# Reshaping a minibinder helix by helix against an ABM domain

The surface the binder covers is mostly greasy, with charge and polarity at its rim. It belongs to an ABM domain-containing protein from Silvanigrellaceae, and it is built from helical segments, the edge of a strand and a loop.

Target: MTNNTVLSDIYNVAKPGKEILAVFAKVKVIPGNEQFFKEEMAKIVPLTLNEEGAYCYILHESLDDKSEFTLYEQWESEEHLQAHLSSAHMNQFFHAVKDIMQTGFPEIKTYKNII

Starting binder: MKEEVEEIIEELKRKAGTGERLLLSAFLYMLAEADDEKSRRKVKKIKEYVKEGDFEGVFKIFLS

Structure prediction before any mutation:
Amino acid sequence: MTNNTVLSDIYNVAKPGKEILAVFAKVKVIPGNEQFFKEEMAKIVPLTLNEEGAYCYILHESLDDKSEFTLYEQWESEEHLQAHLSSAHMNQFFHAVKDIMQTGFPEIKTYKNII
Amino acid sequence: MKEEVEEIIEELKRKAGTGERLLLSAFLYMLAEADDEKSRRKVKKIKEYVKEGDFEGVFKIFLS
Repeated sequence: MTNNTVLSDIYNVAKPGKEILAVFAKVKVIPGNEQFFKEEMAKIVPLTLNEEGAYCYILHESLDDKSEFTLYEQWESEEHLQAHLSSAHMNQFFHAVKDIMQTGFPEIKTYKNII
Repeated sequence: MKEEVEEIIEELKRKAGTGERLLLSAFLYMLAEADDEKSRRKVKKIKEYVKEGDFEGVFKIFLS
């Protein structure tokens, strides 16, 4: 099996019992910049899903506030997440969006699976 | 510069949540790898912002 399909990009979660690092990354953009933000995210999603230890990387748009987005991620370890955050594509992404974030700093919450 | 970066990361462990620490540590590692005059100036500024707990300032300095 060489490459994941589009379906596996959505359902590429760890098997039951496997320990993973879950991430909820929230960004609020300055109103009017939603499409630009989505376009920049679309550039990094396939690159991120190609990274070692990436299980899940899905951008969500809030149903109540179209300027608010949450990225749900699953990583094999802190080291894999650290490597992702240091990657060239993430550096390019952060530079591209730095001036359109309302809060100026993404909210990143990390969790471990317990069930 | 590597030793100074590790000192800042140790302070981040005390002051920041895990997500903030991982993001800001990634920036610091990238600056340490570049190891040019611009990067060294950023590390010095970032050290002061971490001392004050101003992580938004760290983010802005790295991306400046």

On the target, Leu81, Leu85, Phe94, Phe105 and Ile108 supply most of the nonpolar area, while Glu78, Gln82, Asn91, His95 and Lys98 add polar and charged groups. The 64-residue minibinder meets this surface with two helices. Helix 2 brings Thr18 through Met30, and helix 4 brings Glu56, Phe59 and Leu63. Every structure here is a computed model and every verdict on binding is inferred from such models; nothing was measured. Each round tests one or two swaps on the baseline, the best design so far.

## Round 1: Y29A

Tyr29 sits on binder helix 2, where its ring lies against the target's Gln82. The swap cuts the side chain back to a methyl group.

Should the binder carry Y29A, its affinity for the target is predicted to hold steady, so the baseline stays as it was. Ala29 has no lasting contact with the target. The likely reading is that the tyrosine's contact with one polar residue contributes little.

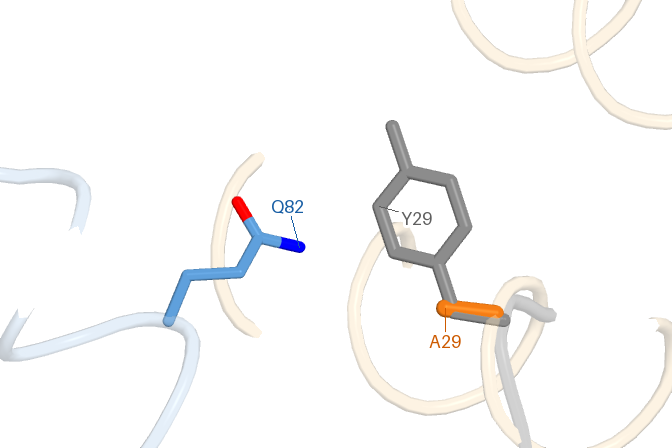
Close-up of Y29A, with the target's Gln82. In every panel, a dashed line is a polar contact in that particular model; the text follows the consensus of the predictions, so the two can differ.

## Round 2: G17N

Gly17 lies in the binder loop just before helix 2 and makes no steady contact with the target. The swap gives it a short polar side chain.

Following G17N, the modelled complex shows improved binding, and the swap is carried forward. Asn17 only grazes the target's Ile108, which seems too little to explain the gain. One possibility is that replacing glycine, the most flexible residue, steadies the loop.

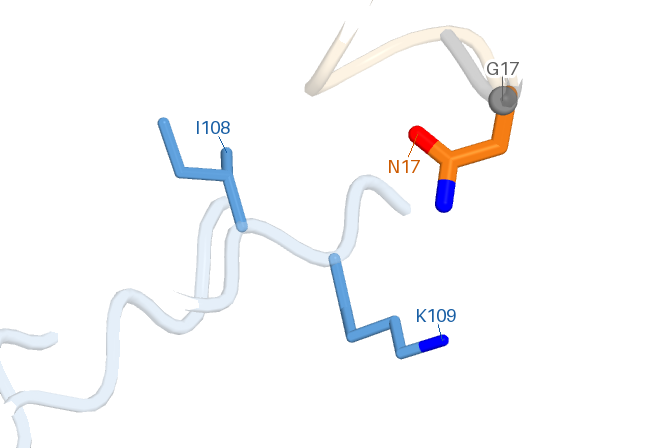
Close-up of G17N, with the target's Ile108 and Lys109.

## Round 3: Y29R and M30V

Two neighbors on binder helix 2 change together. Tyr29 rests on the target's Gln82, and Met30 covers Ser86 and Asn91. One swap brings in a long, positively charged side chain; the other shortens a flexible nonpolar one.

In summary, for Y29R with M30V and predicted binding to the target, the direction is neither up nor down. The baseline is unchanged. Arg29 hydrogen-bonds to Gln82, while Val30 keeps Ser86 but loses Asn91. A small gain and a small loss may cancel, though the pair cannot show that.

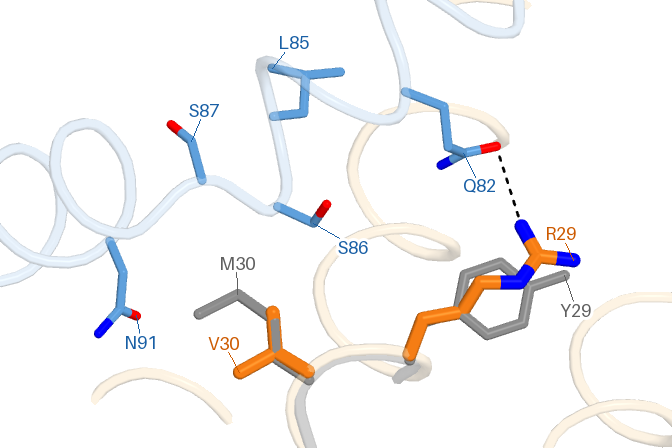
Close-up of M30V and Y29R, with the target's Gln82, Leu85, Ser86, Ser87 and Asn91.

## Round 4: L22I and K38E

Leu22, on binder helix 2, packs against the target's Glu78 and Leu81, and its backbone hydrogen-bonds to Gln82. Lys38, on helix 3, touches nothing on the target. The first swap changes only the shape of a nonpolar side chain; the second reverses a charge.

Should the binder carry L22I and K38E, its affinity for the target is predicted to rise. Both swaps join the baseline. Ile22 now lies against Glu78, Leu81 and Gln82, though the backbone hydrogen bond is no longer seen. Glu38 still makes no contact. The branched side chain may fit this spot better, but the two swaps were never separated, so the credit stays shared.

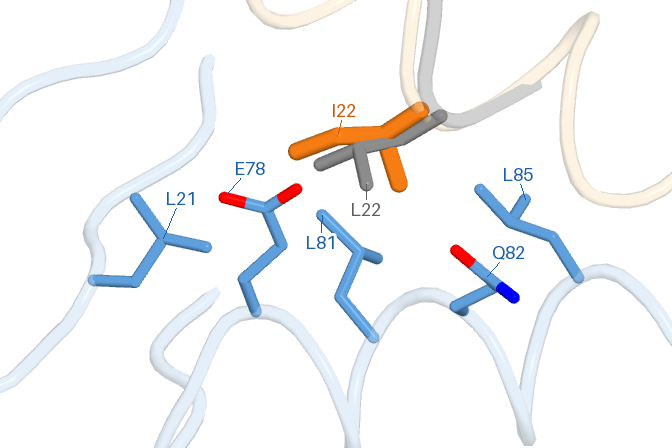
Close-up of L22I, with the target's Leu21, Glu78, Leu81, Gln82 and Leu85.

## Round 5: Y29K

Tyr29 still lies on the target's Gln82. This swap replaces its ring with a flexible chain ending in a positive charge.

Following Y29K, the complex shows unchanged binding in the predictions, and the baseline stands. Lys29 hydrogen-bonds to Gln82 in place of the tyrosine's packing. Exchanging one modest contact for another fits the flat result.

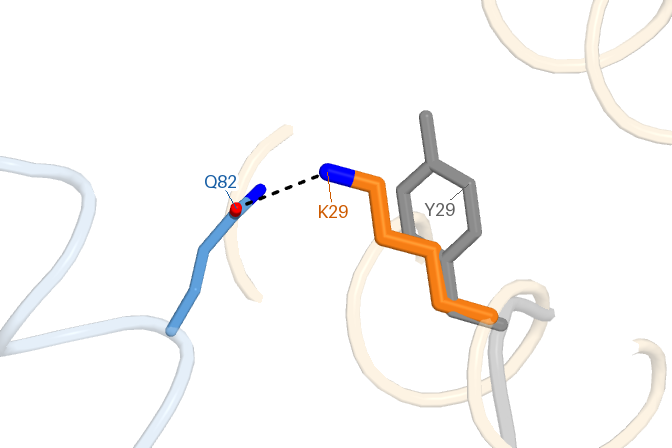
Close-up of Y29K, with the target's Gln82.

## Round 6: A26F

Ala26 is in the middle of binder helix 2, close against the target's Leu85. The swap puts a large aromatic ring where there was a single methyl group.

In summary, for A26F and predicted binding to the target, the direction is steeply downward, and the swap is dropped. The whole binder shifts. Phe26 reaches the target's Phe94, Phe105 and Pro106, and Ser25 gains a hydrogen bond to Gln82. In exchange, Glu20 loses Phe105, Ile22 loses Gln82 and Leu23 loses Leu85. The ring is probably too big for this close approach, so its new contacts come at the expense of its neighbors'.

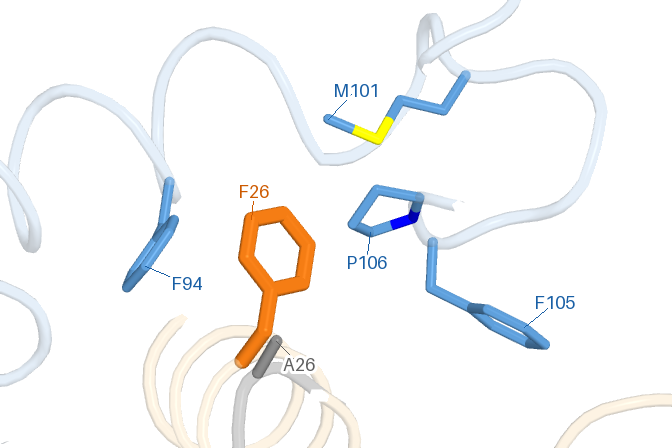
Close-up of A26F, the old binder laid onto the new pose, with the target's Phe94, Met101, Phe105 and Pro106.

## Round 7: I22Q

Ile22, now part of the baseline, packs against the target's Glu78, Leu81 and Gln82. The swap keeps a mid-sized side chain but ends it in a polar amide.

Should the binder carry I22Q, its affinity for the target is predicted to fall, so isoleucine stays. Gln22 hydrogen-bonds to Glu78, still touches Leu81, and its backbone bonds to Gln82. Even with those hydrogen bonds the design loses ground, probably because a polar group is a poor match for the nonpolar surface around Leu81.

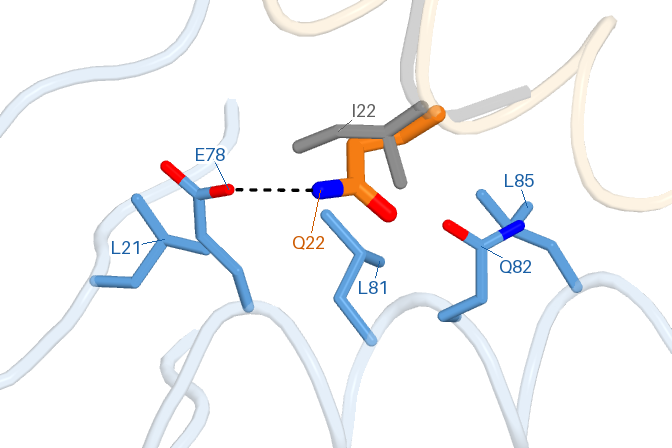
Close-up of I22Q, with the target's Leu21, Glu78, Leu81, Gln82 and Leu85.

## Round 8: G19L

Gly19 is near the start of binder helix 2, lightly touching the target's Ile108 and Thr110. The swap adds a bulky nonpolar side chain beside that strand.

Following G19L, the modelled complex shows badly impaired binding, and glycine is kept. Leu19 does pack on Ile108 and Thr110, and the backbone of Leu63 hydrogen-bonds to Lys98. But Leu23 loses Ile108, Phe55 loses Phe105 and Phe59 loses Phe94. The added bulk likely props the binder away from contacts that matter more.

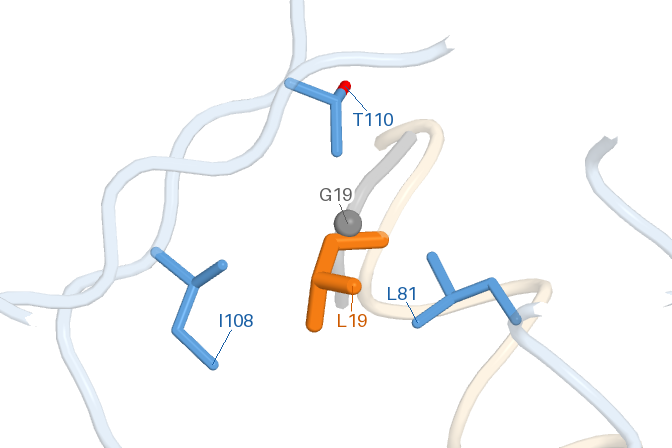
Close-up of G19L, with the target's Leu81, Ile108 and Thr110.

## Round 9: N17R

In the current baseline, the side chain of Asn17 hydrogen-bonds to the backbone of the target's Ile108. The swap replaces it with a longer, positively charged side chain.

In summary, for N17R and predicted binding to the target, there is no change of direction, and asparagine remains. Arg17 has no steady contact with the target, yet nothing is lost overall. The hydrogen bond therefore seems to be worth little, which leaves open the idea that moving away from glycine is what helped here.

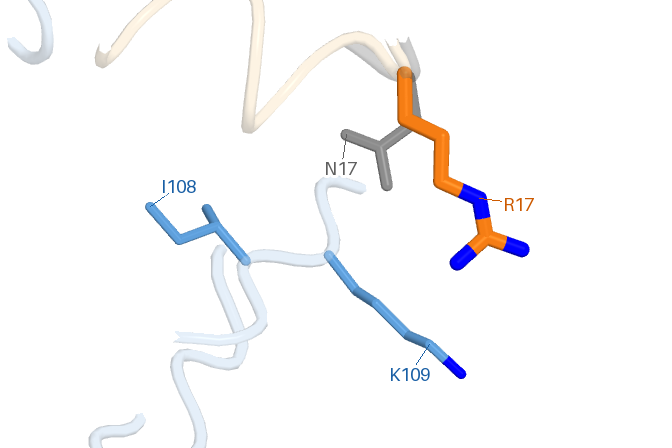
Close-up of N17R, with the target's Ile108 and Lys109.

## Round 10: T18Q and F59Q

Thr18, on binder helix 2, brushes the target's Thr110. Phe59, on helix 4, is buried among Phe94, Met101, Gly104, Phe105 and Pro106. Both become glutamine, one from a small polar residue and one from a large aromatic.

Should the binder carry T18Q and F59Q, its affinity for the target is predicted to fall sharply. The baseline is kept. Gln18 skims Glu78 and Thr110. Gln59 hydrogen-bonds to the backbone of Phe105 and lies against that residue, but loses the rest of the pocket. Nearby, Glu20 and Phe55 lose Phe105, while Phe27 gains it. Losing a ring from a greasy pocket is the likelier cause, although the pair was tested only together.

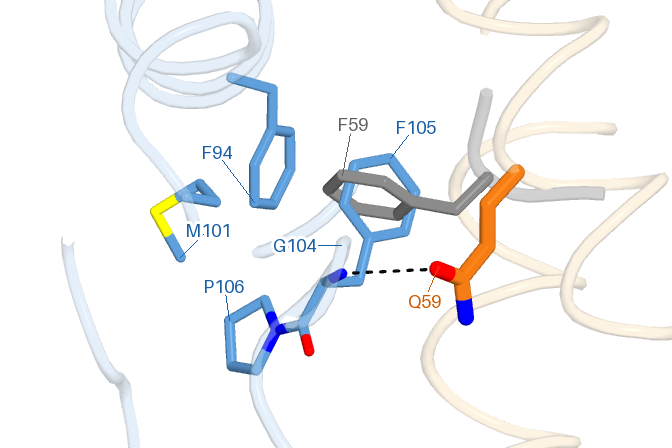
Close-up of F59Q, with the target's Phe94, Met101, Gly104, Phe105 and Pro106.

## Round 11: F55W

Phe55, on binder helix 4, lies against the target's Phe105. The swap trades one aromatic side chain for a larger one.

Following F55W, the complex is predicted to show unchanged binding, and the baseline holds. Trp55 keeps the contact with Phe105, while neighboring Glu56 loses its own. One aromatic appears to do the job about as well as the other.

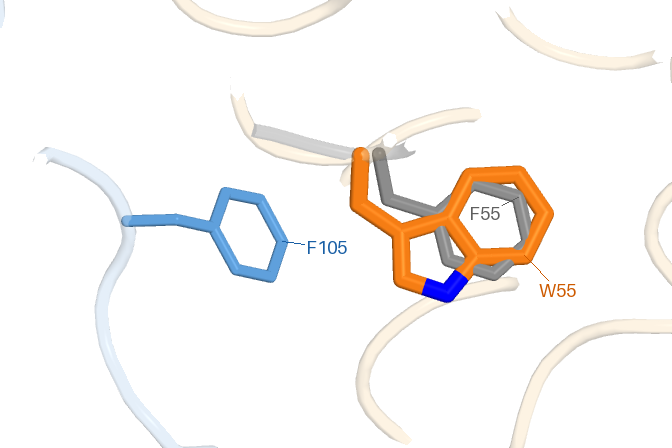
Close-up of F55W, with the target's Phe105.

## Round 12: L63S

Leu63, near the end of binder helix 4, packs against the target's Phe94, His95 and Lys98, and its backbone hydrogen-bonds to His95. The swap leaves a small polar side chain.

In summary, for L63S and predicted binding to the target, the direction is strongly downward, and leucine stays. Ser63 keeps the backbone hydrogen bond and some contact with Lys98, but no longer covers Phe94 or packs on His95. The loss of nonpolar bulk is the probable reason.

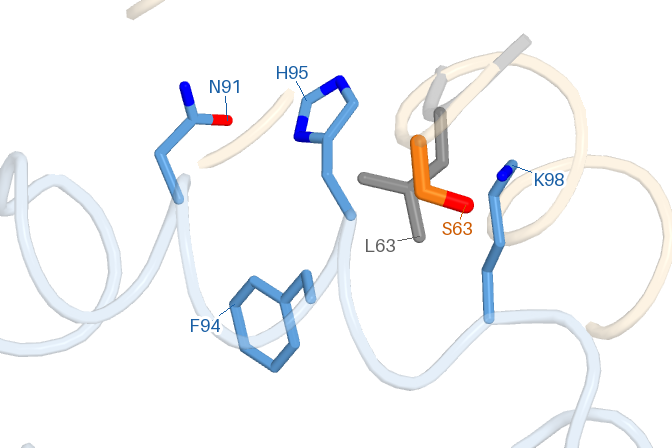
Close-up of L63S, with the target's Asn91, Phe94, His95 and Lys98.

## Round 13: M30S

Met30, on binder helix 2, covers the target's Ser86 and Asn91. The swap replaces a long nonpolar side chain with a short polar one.

Should the binder carry M30S, its affinity for the target is expected to hold steady, and the baseline does not move. Ser30 just reaches Ser86 and leaves Asn91 alone. Both target residues are polar, so covering them with a greasy side chain may earn little.

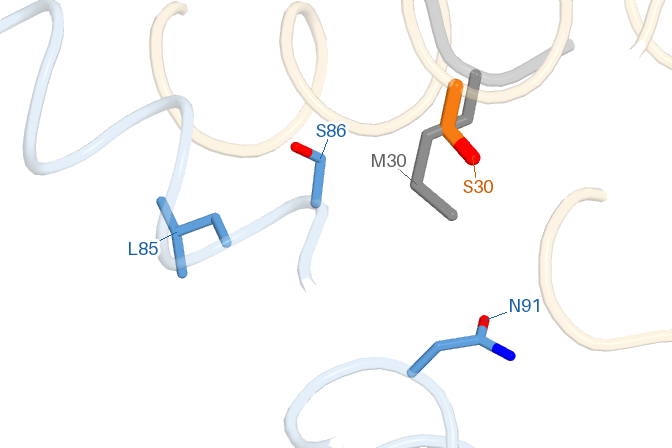
Close-up of M30S, with the target's Leu85, Ser86 and Asn91.

## Round 14: T18V and L63M

Thr18 lightly touches the target's Thr110; Leu63 packs on Phe94, His95 and Lys98 and holds His95 through its backbone. The swaps make the first residue nonpolar and the second longer and more flexible.

Following T18V and L63M, the modelled complex shows impaired binding, and neither swap is kept. Val18 touches Thr110 much as before. Met63 still covers all three of its target residues but loses the backbone hydrogen bond, and Phe59 loses Pro106. Those losses fit the decline, but the two swaps cannot be told apart.

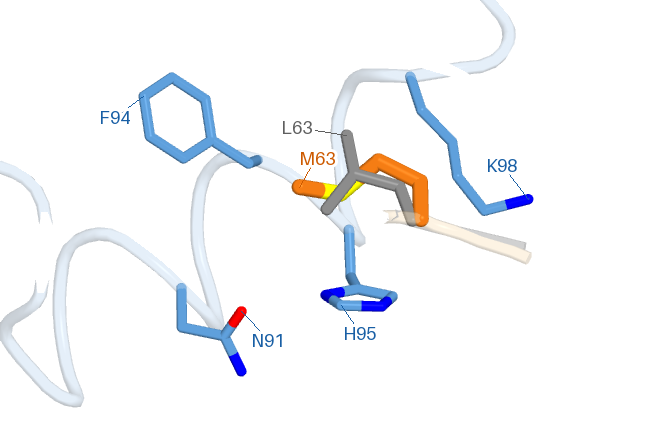
Close-up of L63M, with the target's Asn91, Phe94, His95 and Lys98.

## Round 15: E56L

Glu56, on binder helix 4, lies over the target's Gly104 and Phe105. The swap exchanges its negative charge for a nonpolar side chain.

In summary, for E56L and predicted binding to the target, the direction is flat, and glutamate stays. Leu56 touches the same two residues, while Phe55 loses its contact with Phe105. What the nonpolar side chain might add, its neighbor may give back.

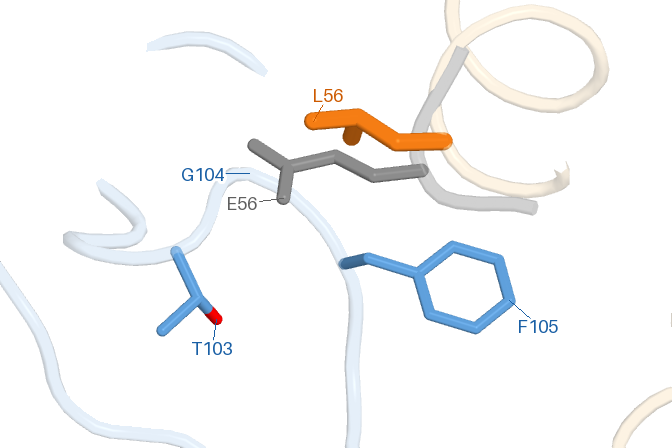
Close-up of E56L, with the target's Thr103, Gly104 and Phe105.

## Round 16: F55E

Phe55 again, resting on the target's Phe105. This time the aromatic ring gives way to a negatively charged side chain.

Should the binder carry F55E, its affinity for the target is predicted to fall, and phenylalanine is kept. Glu55 still lies against Phe105, so contact alone does not explain the result. A charge is probably a poor partner for an aromatic ring that another ring can cover.

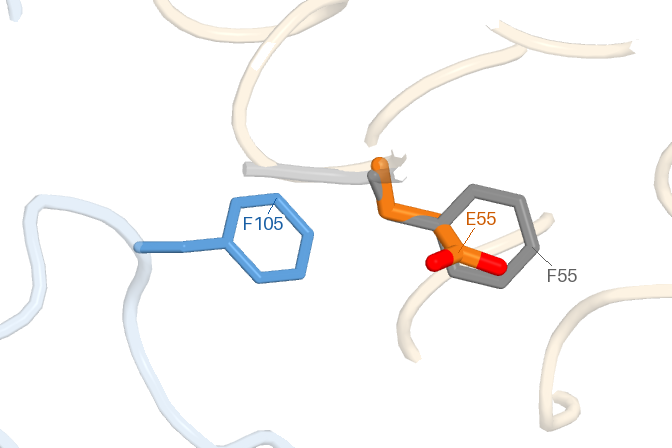
Close-up of F55E, with the target's Phe105.

## Round 17: L24F

Leu24, on binder helix 2, just reaches the target's Phe105. The swap offers a larger, aromatic side chain at the same place.

Following L24F, the complex shows improved binding in the predictions, and the swap enters the baseline. Phe24 packs firmly on Phe105, while Leu23 gives up its own contact there. Ring against ring is a plausible source of the gain.

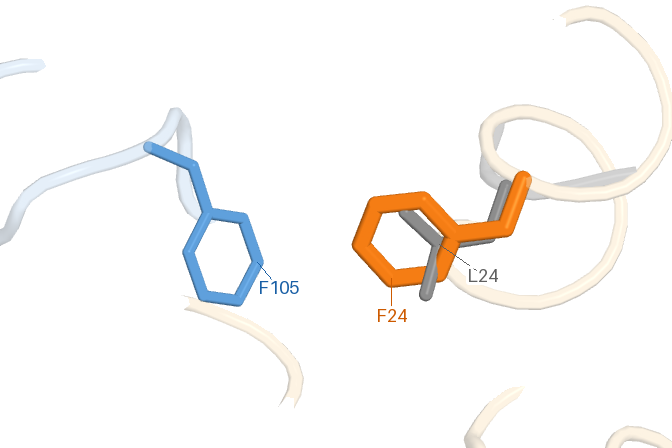
Close-up of L24F, with the target's Phe105.

## Round 18: I22V and S25E

Ile22 packs on the target's Glu78, Leu81 and Gln82, and Ser25 skims Gln82. One swap trims a branched nonpolar side chain; the other introduces a negative charge.

In summary, for I22V with S25E and predicted binding to the target, the direction is level, and the baseline stands. Val22 keeps all of isoleucine's contacts. Glu25 hydrogen-bonds to Gln82 but sits near Glu78, which is also negative. Attraction and repulsion may offset each other, though the pair leaves this unsettled.

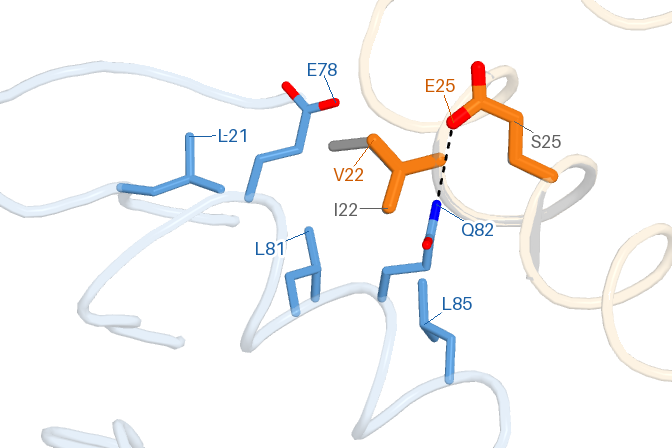
Close-up of I22V and S25E, with the target's Leu21, Glu78, Leu81, Gln82 and Leu85.

## The final design

The best design is the baseline after L24F. It carries G17N, L22I, K38E and L24F, and its predicted binding is far better than the starting binder's.

Final binder: MKEEVEEIIEELKRKANTGERILFSAFLYMLAEADDEESRRKVKKIKEYVKEGDFEGVFKIFLS

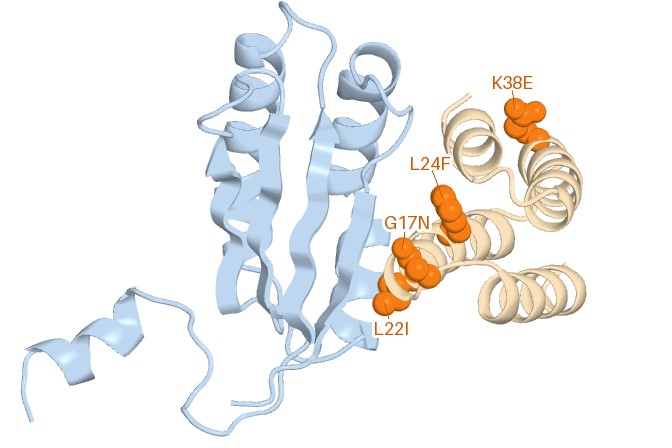
The whole final complex, target pale blue and binder pale orange, with the side chains that differ from the start as orange spheres.

## What this target wants from a binder

The predictions favor a nonpolar core with aromatic residues around the target's Phe105. Binder positions 24 and 55 both face that ring: phenylalanine improves on leucine at 24, and at 55 phenylalanine and tryptophan do equally well while glutamate does worse. Position 59 probably needs its phenylalanine to fill the pocket from Phe94 to Pro106, though its only test came with a second swap.

Position 63 favors leucine over Phe94, His95 and Lys98. Serine costs a great deal there, and methionine looked worse in a paired test. Position 22 favors a branched nonpolar side chain beside Leu81; isoleucine and valine both look suitable, with some doubt because each arrived with a partner, and glutamine is worse.

Where helix 2 runs close to the target, small residues are favored: glycine at 19 and alanine at 26. Large side chains there make contacts of their own but cost better ones nearby. Positions 29, 30 and 56 tolerate quite different side chains, which makes them good places to adjust other properties. At 17, asparagine and arginine serve equally well, and both appear preferable to glycine. Arg21 forms a salt bridge with the target's Glu78 in the final model; it was never varied, so keeping it is only a sensible default.

Above all, the predictions advise against putting polar or charged groups on the greasy center, and against judging a swap by its new contacts without asking what its neighbors lose.